# Design review: a minibinder against 2-dehydro-3-deoxy-phosphogluconate aldolase

The target is 2-dehydro-3-deoxy-phosphogluconate aldolase from Eubacteriales.

Target sequence: METIKKIFSHLGVIPVVVINDPKDALPLAEALIEGGLPCAEVTLRTEAAEASIRLISQTYPDMLVGAGTVLTLDQVKRTAAAGAKFIVSPGFDPEIVDYCISEQIPVFPGCMTSSEIIQAVKRGLTAVKFFPAQPAGGPAMLKALSAPFPGLSFMPTGGIGPDNLADYLSLKPVLCCGGSWMVKQSLIQAGEFSKIASLAREARELVLQIRK

Starting binder sequence: MTFFDGYEAISREFGEDASAAIAEFHRQFLEWREEARRRGIDPNDPVAQDRAKREILAAVLAEFRRLR

Computed backbone of the complex, before any changes:
Amino acid sequence: METIKKIFSHLGVIPVVVINDPKDALPLAEALIEGGLPCAEVTLRTEAAEASIRLISQTYPDMLVGAGTVLTLDQVKRTAAAGAKFIVSPGFDPEIVDYCISEQIPVFPGCMTSSEIIQAVKRGLTAVKFFPAQPAGGPAMLKALSAPFPGLSFMPTGGIGPDNLADYLSLKPVLCCGGSWMVKQSLIQAGEFSKIASLAREARELVLQIRK
Amino acid sequence: MTFFDGYEAISREFGEDASAAIAEFHRQFLEWREEARRRGIDPNDPVAQDRAKREILAAVLAEFRRLR
Repeated sequence: METIKKIFSHLGVIPVVVINDPKDALPLAEALIEGGLPCAEVTLRTEAAEASIRLISQTYPDMLVGAGTVLTLDQVKRTAAAGAKFIVSPGFDPEIVDYCISEQIPVFPGCMTSSEIIQAVKRGLTAVKFFPAQPAGGPAMLKALSAPFPGLSFMPTGGIGPDNLADYLSLKPVLCCGGSWMVKQSLIQAGEFSKIASLAREARELVLQIRK
Repeated sequence: MTFFDGYEAISREFGEDASAAIAEFHRQFLEWREEARRRGIDPNDPVAQDRAKREILAAVLAEFRRLR
């Protein structure tokens, strides 16, 4: 848990990706590695997700690949077996969180209320997702929401791009942000992997600029 | 060895002070990948990567121990 948090803090941005076809998994992973973002949250919104996680984890063990949009315990088990190094859910589900903790699997549940955050903190979690960040009230909401929890790190996700990344990353409790602009489905489907690598590199440069 | 193994070693060594060393480990590996391409070495070759990661990790640990 502590090591993965340090990696997330170093990277500053975690690519949140939808892969429609497993044939794109390896070129995508290579592009992210080249761009200096060797990490991906592969969402379970398509049938290709589990196979893509398996391909990436088997081919690029240096890639910190995880599963996102995890809604069920079966999905946790299947994606962990495929090689996912972390689990992200859009909300707080005690069954998912308790299972991940018992199996020592890093888990980052989505929270946007103090009640959900209290449940995460009670279980010993030290980082949670703030999701969906922009619709839930953005940086102002996160600043207010985090104030009672000084030891807790947050991972804002939802509506974050280059134009507002600084608004989140400049907040002390923010560990990293989830974002998709460097891995948009249109770029993947068009085979624009050089562009993906360039956008990942730009995202890294922006993080370094913000956190000087 | 994997990148994760390197990050864990740095975290164990420096605890809360690990951030700069993690960043330097990552920076040096990206630089190595660029140099490998210029020299005609496949940057994804497992043997070359493992050697590079071990050498870079050792150098980063030595550098940051001196700074403590």

All structures and shifts in binding reported here are computed predictions, not measurements.

## Trial 1: A23N

A23N puts a polar amide in place of a small alanine on binder helix 2 that only grazes target H10. The predicted effect on binding is a large increase over the starting design, and this variant becomes the parent.

N23 hydrogen-bonds to target H10 and R204. Elsewhere, binder Y7 gains a hydrogen bond to target H10, while binder S11 loses its contact with target K6. The amide probably helps by reaching polar partners that a methyl group cannot engage.

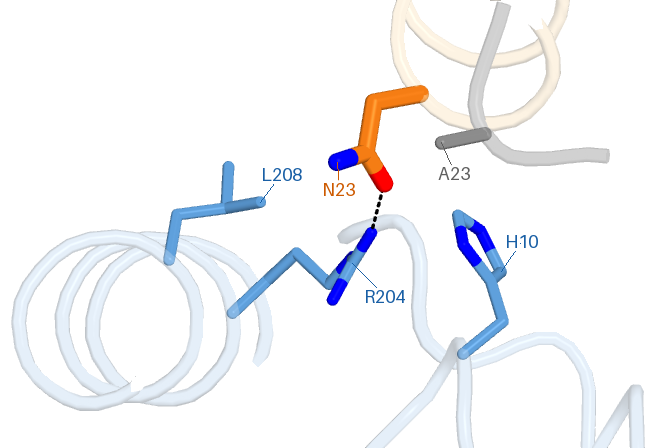
A23N beside target H10, R204 and L208, with the old side chain in gray, the new one in orange and target residues in blue. Each close-up shows one of several predicted models, with close polar atoms joined by dashes; the discussion ignores those that don't recur across predictions.

## Trial 2: T2V

T2V swaps a hydroxyl for a methyl group in the binder's N-terminal loop, where threonine lightly touches target P61 and D62. Due to this change, the modelled interaction is severely undermined, and the parent stays.

The variant cannot be placed reliably on the target. Threonine often caps the start of a helix, which valine's side chain cannot do, so the cost may be structural. The faint contacts alone do not explain it.

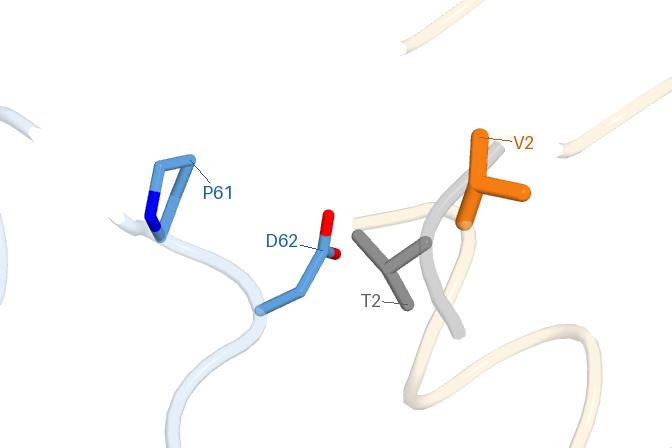
T2V with target P61 and D62.

## Trial 3: R33T

R33T shortens an arginine on binder helix 2 that forms salt bridges with target E30 and E34 and lies against target I33 and E34. According to the prediction, the variant binds the target far worse than the parent, so R33 is kept.

No dependable bound arrangement emerges. Threonine has neither the charge nor the reach to pair with the glutamates as arginine does, and its branched side chain may also suit the helix poorly.

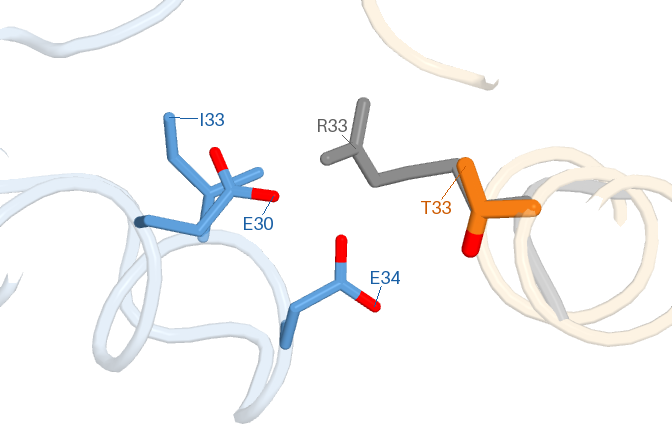
The R33T variant laid onto the parent's pose, with target E30, I33 and E34.

## Trial 4: I22L

I22L moves the branch point of a hydrophobic side chain on binder helix 2 that rests against target H10. The computed result is an increase in binding, and L22 joins N23 in the parent.

Leucine only brushes target H10 in this model, while binder T2 settles against target P61. These contacts do not clearly account for the gain. Leucine generally favors helices more than isoleucine does, which may help the binder seat itself.

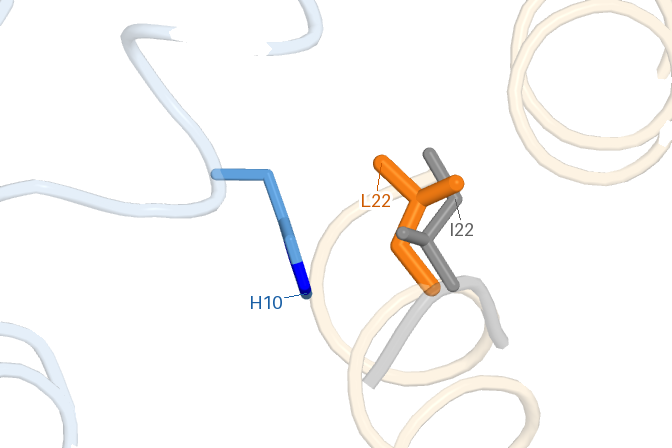
I22L next to target H10.

## Trial 5: F4M

F4M substitutes a flexible chain for an aromatic ring on binder helix 1 that nestles among target I7, P38, D62, M63 and L64. With this change, the predicted interaction is greatly weakened, and the parent keeps F4.

The model gives no trustworthy placement from which to read new contacts. Since methionine is also hydrophobic, the likely lesson is that this patch needs the flat, rigid shape of phenylalanine as well as its nonpolar surface.

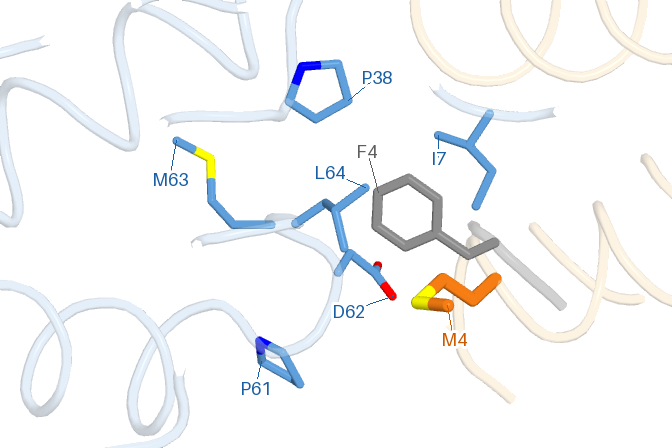
F4M among target I7, P38, P61, D62, M63 and L64.

## Trial 6: F4H

F4H puts a smaller, more polar ring at the same binder position, where phenylalanine contacts target I7, P38 and D62 through L64. The variant is predicted to bind far worse than the parent and is set aside.

Histidine holds on to target I7 and L64 but gives up P38, D62 and M63, and binder T2 comes away from target P61. A ring alone is apparently insufficient: it probably has to be large and nonpolar enough to cover the patch.

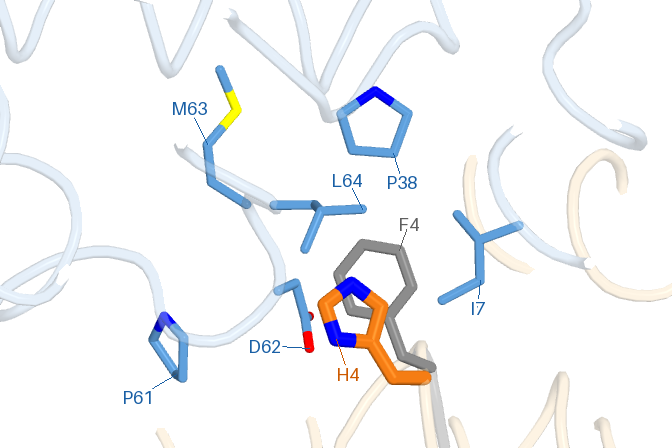
F4H with target I7, P38 and the stretch from P61 to L64.

## Trial 7: F3R

F3R introduces a positive charge on binder helix 1, where phenylalanine sits against target P38 and D62 and makes a backbone hydrogen bond to D62. The predicted effect is a large decrease in binding, so F3 remains.

The variant's position on the target is uncertain. Although arginine could in principle pair with target D62, the result suggests that a nonpolar ring against the proline matters more here than a complementary charge.

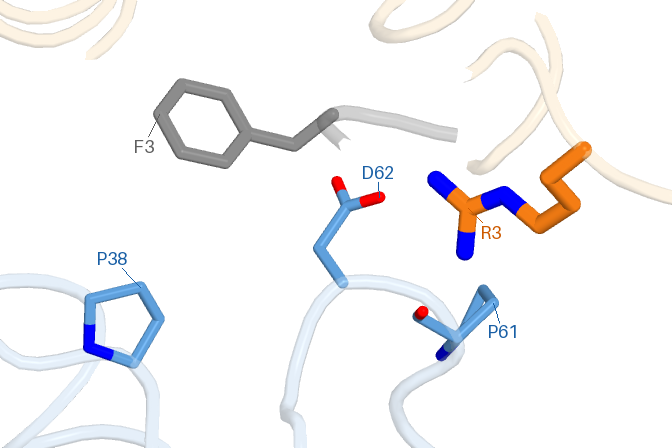
The F3R variant overlaid on the parent's pose, with target P38, P61 and D62.

## Trial 8: R37M

R37M replaces an arginine on binder helix 2, salt-bridged to target E34 in the parent, with a long neutral side chain. Due to R37M, the computed interaction is badly undermined, and the change is dropped.

Methionine makes only glancing contact with target E34. It preserves much of arginine's length, so the missing positive charge is the most likely cause of the loss on this acidic stretch of helix.

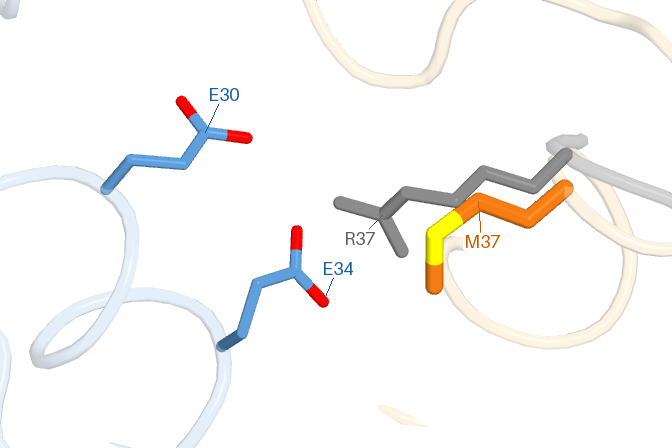
R37M opposite target E30 and E34.

## Trial 9: Y7N

Y7N places a short amide on binder helix 1, where tyrosine leans on target I7 and H10 and hydrogen-bonds to H10. According to the prediction, the variant binds far worse than the parent, which is retained.

Asparagine scarcely reaches target H10. The losses also spread: binder T2 leaves target P61, binder N23 loses its hydrogen bond to target R204, and binder R33 loses its salt bridge to target E34. Removing nonpolar bulk here seems to loosen the wider interface.

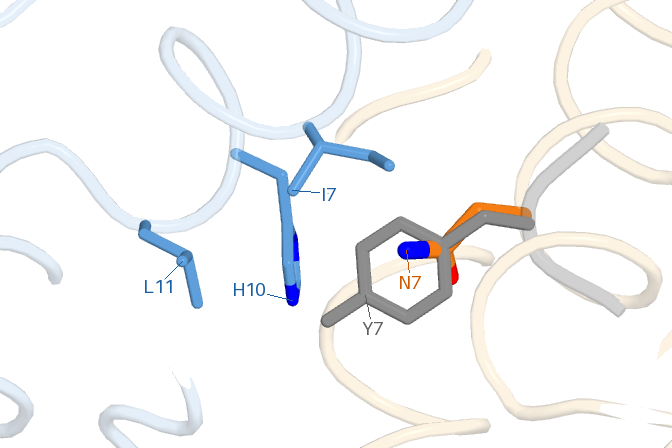
Y7N with target I7, H10 and L11.

## Trial 10: F3H

F3H exchanges phenylalanine for histidine at the binder position that lies on target P38 and D62 and bonds to D62 through the backbone. Predicted binding shows a large decrease, and the parent is unchanged.

No reliable complex is obtained. Histidine has the same backbone groups available, so the side chain is the probable cause. Together with F3R, this points to a preference for a sizeable hydrophobic group beside target P38.

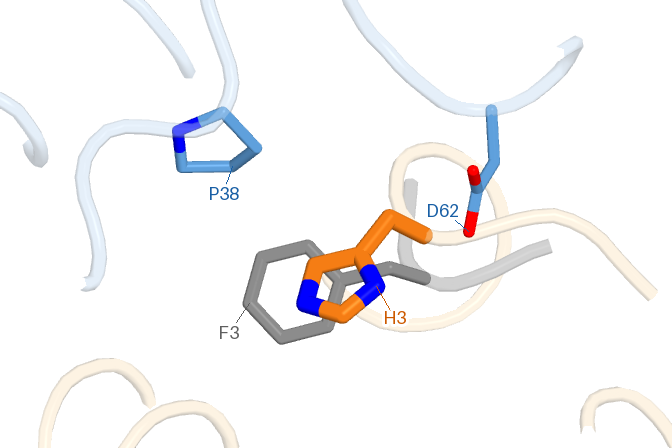
F3H beside target P38 and D62.

## Trial 11: R33F

R33F sets an aromatic ring in place of the binder arginine that pairs with target E30 and E34 and touches target I33. As a result, the modelled interaction is greatly weakened, and arginine stays.

The variant finds no convincing placement. Phenylalanine could plausibly lie against target I33, but it offers the neighboring carboxylates no countercharge. Bulk therefore appears to be no substitute for the salt bridges.

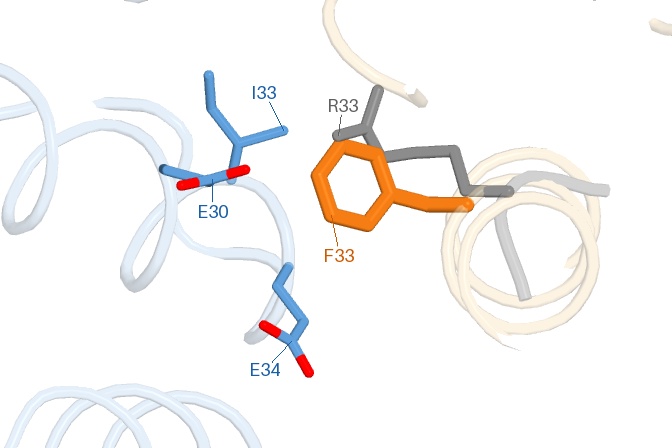
R33F facing target E30, I33 and E34.

## Trial 12: Y7Q

Y7Q puts a longer amide in place of the binder tyrosine that contacts target I7 and H10 and hydrogen-bonds to the latter. The variant is expected to bind far worse than the parent and is not carried forward.

Glutamine still touches and hydrogen-bonds to target H10, and it adds a hydrogen bond to the backbone of target G36, but the binder shifts. Binder F3, F4 and N23 pick up target I33, L11 and R201, respectively. Meanwhile, binder F4 loses target D62 and M63, and binder T2 loses target P61. The new contacts apparently fail to repay the weaker hold on that target loop.

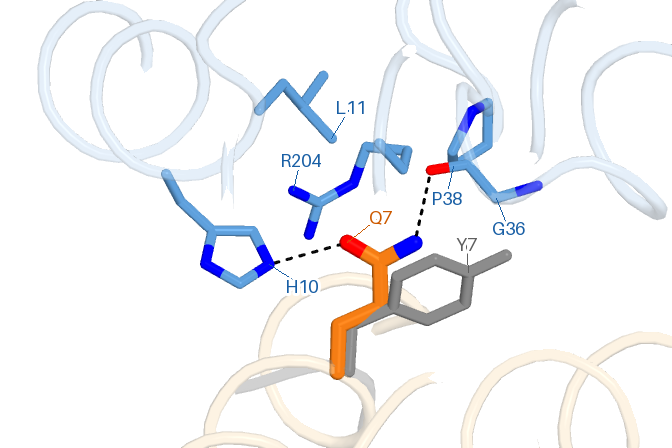
Y7Q with the parent binder laid onto the new pose, showing target H10, L11, G36, P38 and R204.

## Trial 13: Y7L

Y7L brings an aliphatic side chain to the same binder position, removing the ring that meets target I7 and H10 and the hydroxyl available to bond with H10. The predicted effect is a large increase in binding, and L7 enters the parent alongside L22 and N23.

Leucine rests against target H10 without a hydrogen bond, and binder N23 also loses its bond to that histidine. Set against the two amides, this suggests that the position rewards nonpolar packing over hydrogen bonding. Leucine may fit the space or the helix better than tyrosine, though the contacts alone do not explain so large a gain.

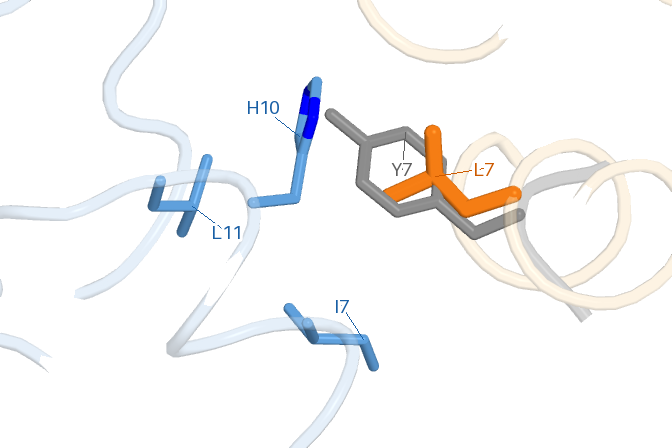
Y7L with target I7, H10 and L11.

## Trial 14: R33N

R33N gives binder helix 2 a short, neutral amide where arginine bridges to target E30 and E34 and lies along target I33. Due to this change, the predicted interaction is undermined, and the parent stands.

Asparagine makes no consistent contact with the target, and binder N44 loses its hydrogen bond to target E30. Polarity without length or charge seems inadequate. The penalty is milder than for threonine or phenylalanine, but those changes are made in different parents, so the comparison is loose.

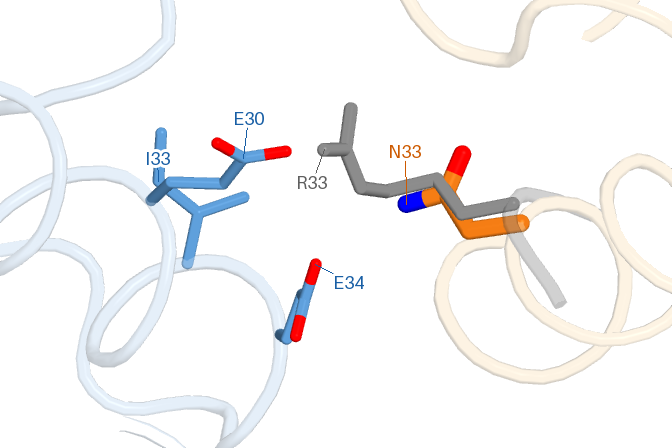
R33N near target E30, I33 and E34.

## Trial 15: F29H

F29H makes a ring on binder helix 2 smaller and more polar, at a position in marginal contact with target D62. According to the prediction, the variant binds about as well as the parent, which keeps F29.

Histidine skims target D62 just as phenylalanine does. The same substitution is costly at binder F3 and F4, so its tolerance here probably reflects how little this position contributes to the interface.

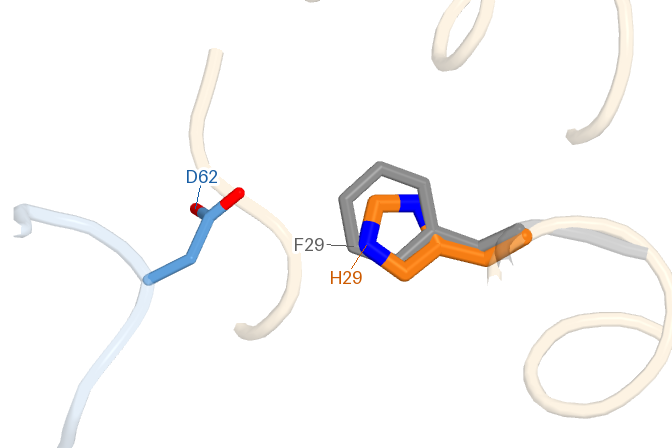
F29H next to target D62.

## Trial 16: F4K

F4K places a flexible, positively charged side chain where the binder's phenylalanine spans target I7, P38, D62, M63 and L64. The computed outcome is a large decrease in binding, and F4 is retained.

Lysine keeps only the contact with target I7 and forms no salt bridge to target D62. Binder L7 gains a contact with target I7, evidently too little to compensate. As with methionine and histidine, the likely problem is the loss of a broad nonpolar ring.

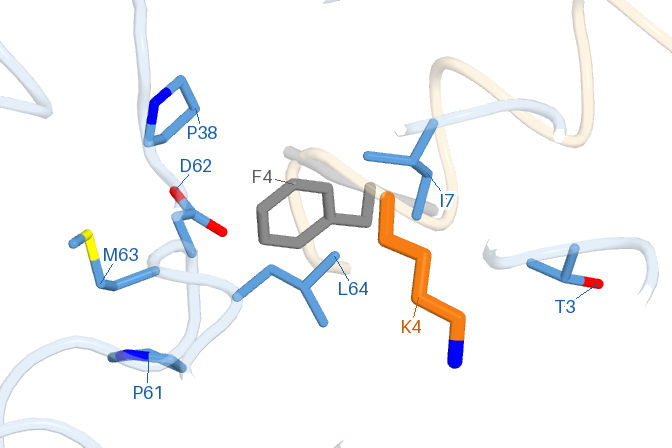
F4K among target T3, I7, P38 and P61 through L64.

## Trial 17: N44D

N44D turns an amide into a carboxylate in a binder loop, where asparagine hydrogen-bonds to target E30. With this change, the modelled interaction is weakened, so the parent keeps N44.

Aspartate brings a negative charge close to target E30, and binder R33 loses its salt bridge to that glutamate. Binder H26 gains a hydrogen bond to the backbone of target G36 and a contact with target R204, but repulsion and the lost pairings probably outweigh these additions.

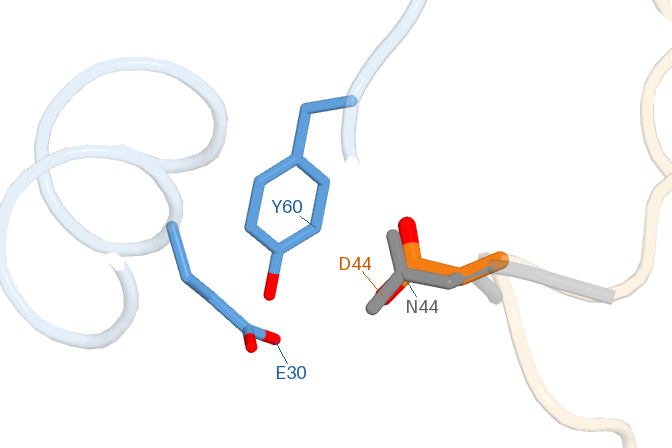
N44D with target E30 and Y60.

## Trial 18: K53E

K53E reverses the charge of a lysine on binder helix 3 that forms a salt bridge with target D62. The variant is predicted to bind far worse than the parent, and K53 stays.

Glutamate now sits near the similarly charged target D62. Binder N23 loses target R204 and L208, and binder L30 loses target E34, while binder S11 and N44 gain contacts with target K6 and Y60, respectively. Replacing attraction with repulsion appears to disturb the interface well beyond the changed residue.

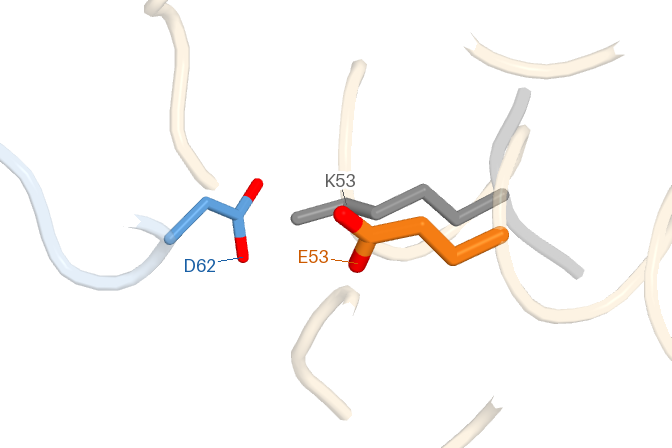
K53E opposite target D62.

## The best design and what the target favors

The best design carries Y7L/I22L/A23N. It is predicted to bind far better than the starting design, and its interface is modelled with confidence.

Final binder sequence: MTFFDGLEAISREFGEDASAALNEFHRQFLEWREEARRRGIDPNDPVAQDRAKREILAAVLAEFRRLR

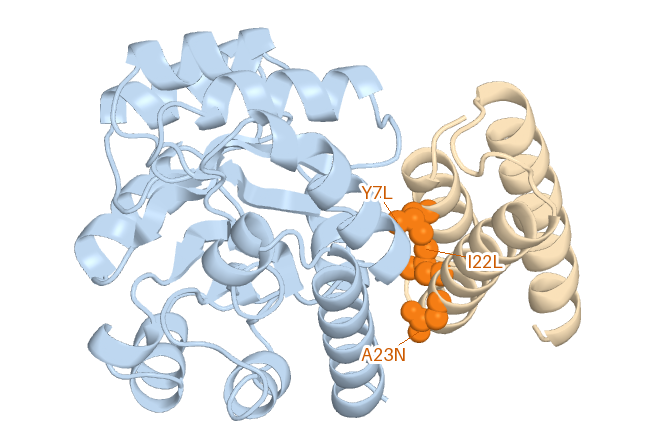
The whole final complex, with the target in pale blue, the binder in pale orange and the side chains that differ from the start as orange spheres.

The predictions favor phenylalanine at binder positions 3 and 4, against target P38 and the loop around D62, with position 4 also reaching target I7 and L64. Histidine and the positively charged replacements fare badly at both, as does methionine at position 4. Threonine is preferred to valine at binder position 2.

Around target H10, they favor leucine at binder positions 7 and 22, and they disfavor amides at position 7. An amide does suit binder position 23, where asparagine bonds to target R204 and touches target L208. Binder H26 and L30 also sit in the interface, both against target G36, but no trial varies them. Binder position 29 is peripheral and tolerates histidine.

For the target's acidic residues, the predictions favor long, positive side chains: binder R33 and R37 facing target E30 and E34, and binder K53 facing target D62. Binder N44 adds a neutral hydrogen-bond donor for target E30. The changes to avoid here are those that neutralize either arginine or put a negative charge at binder position 44 or 53.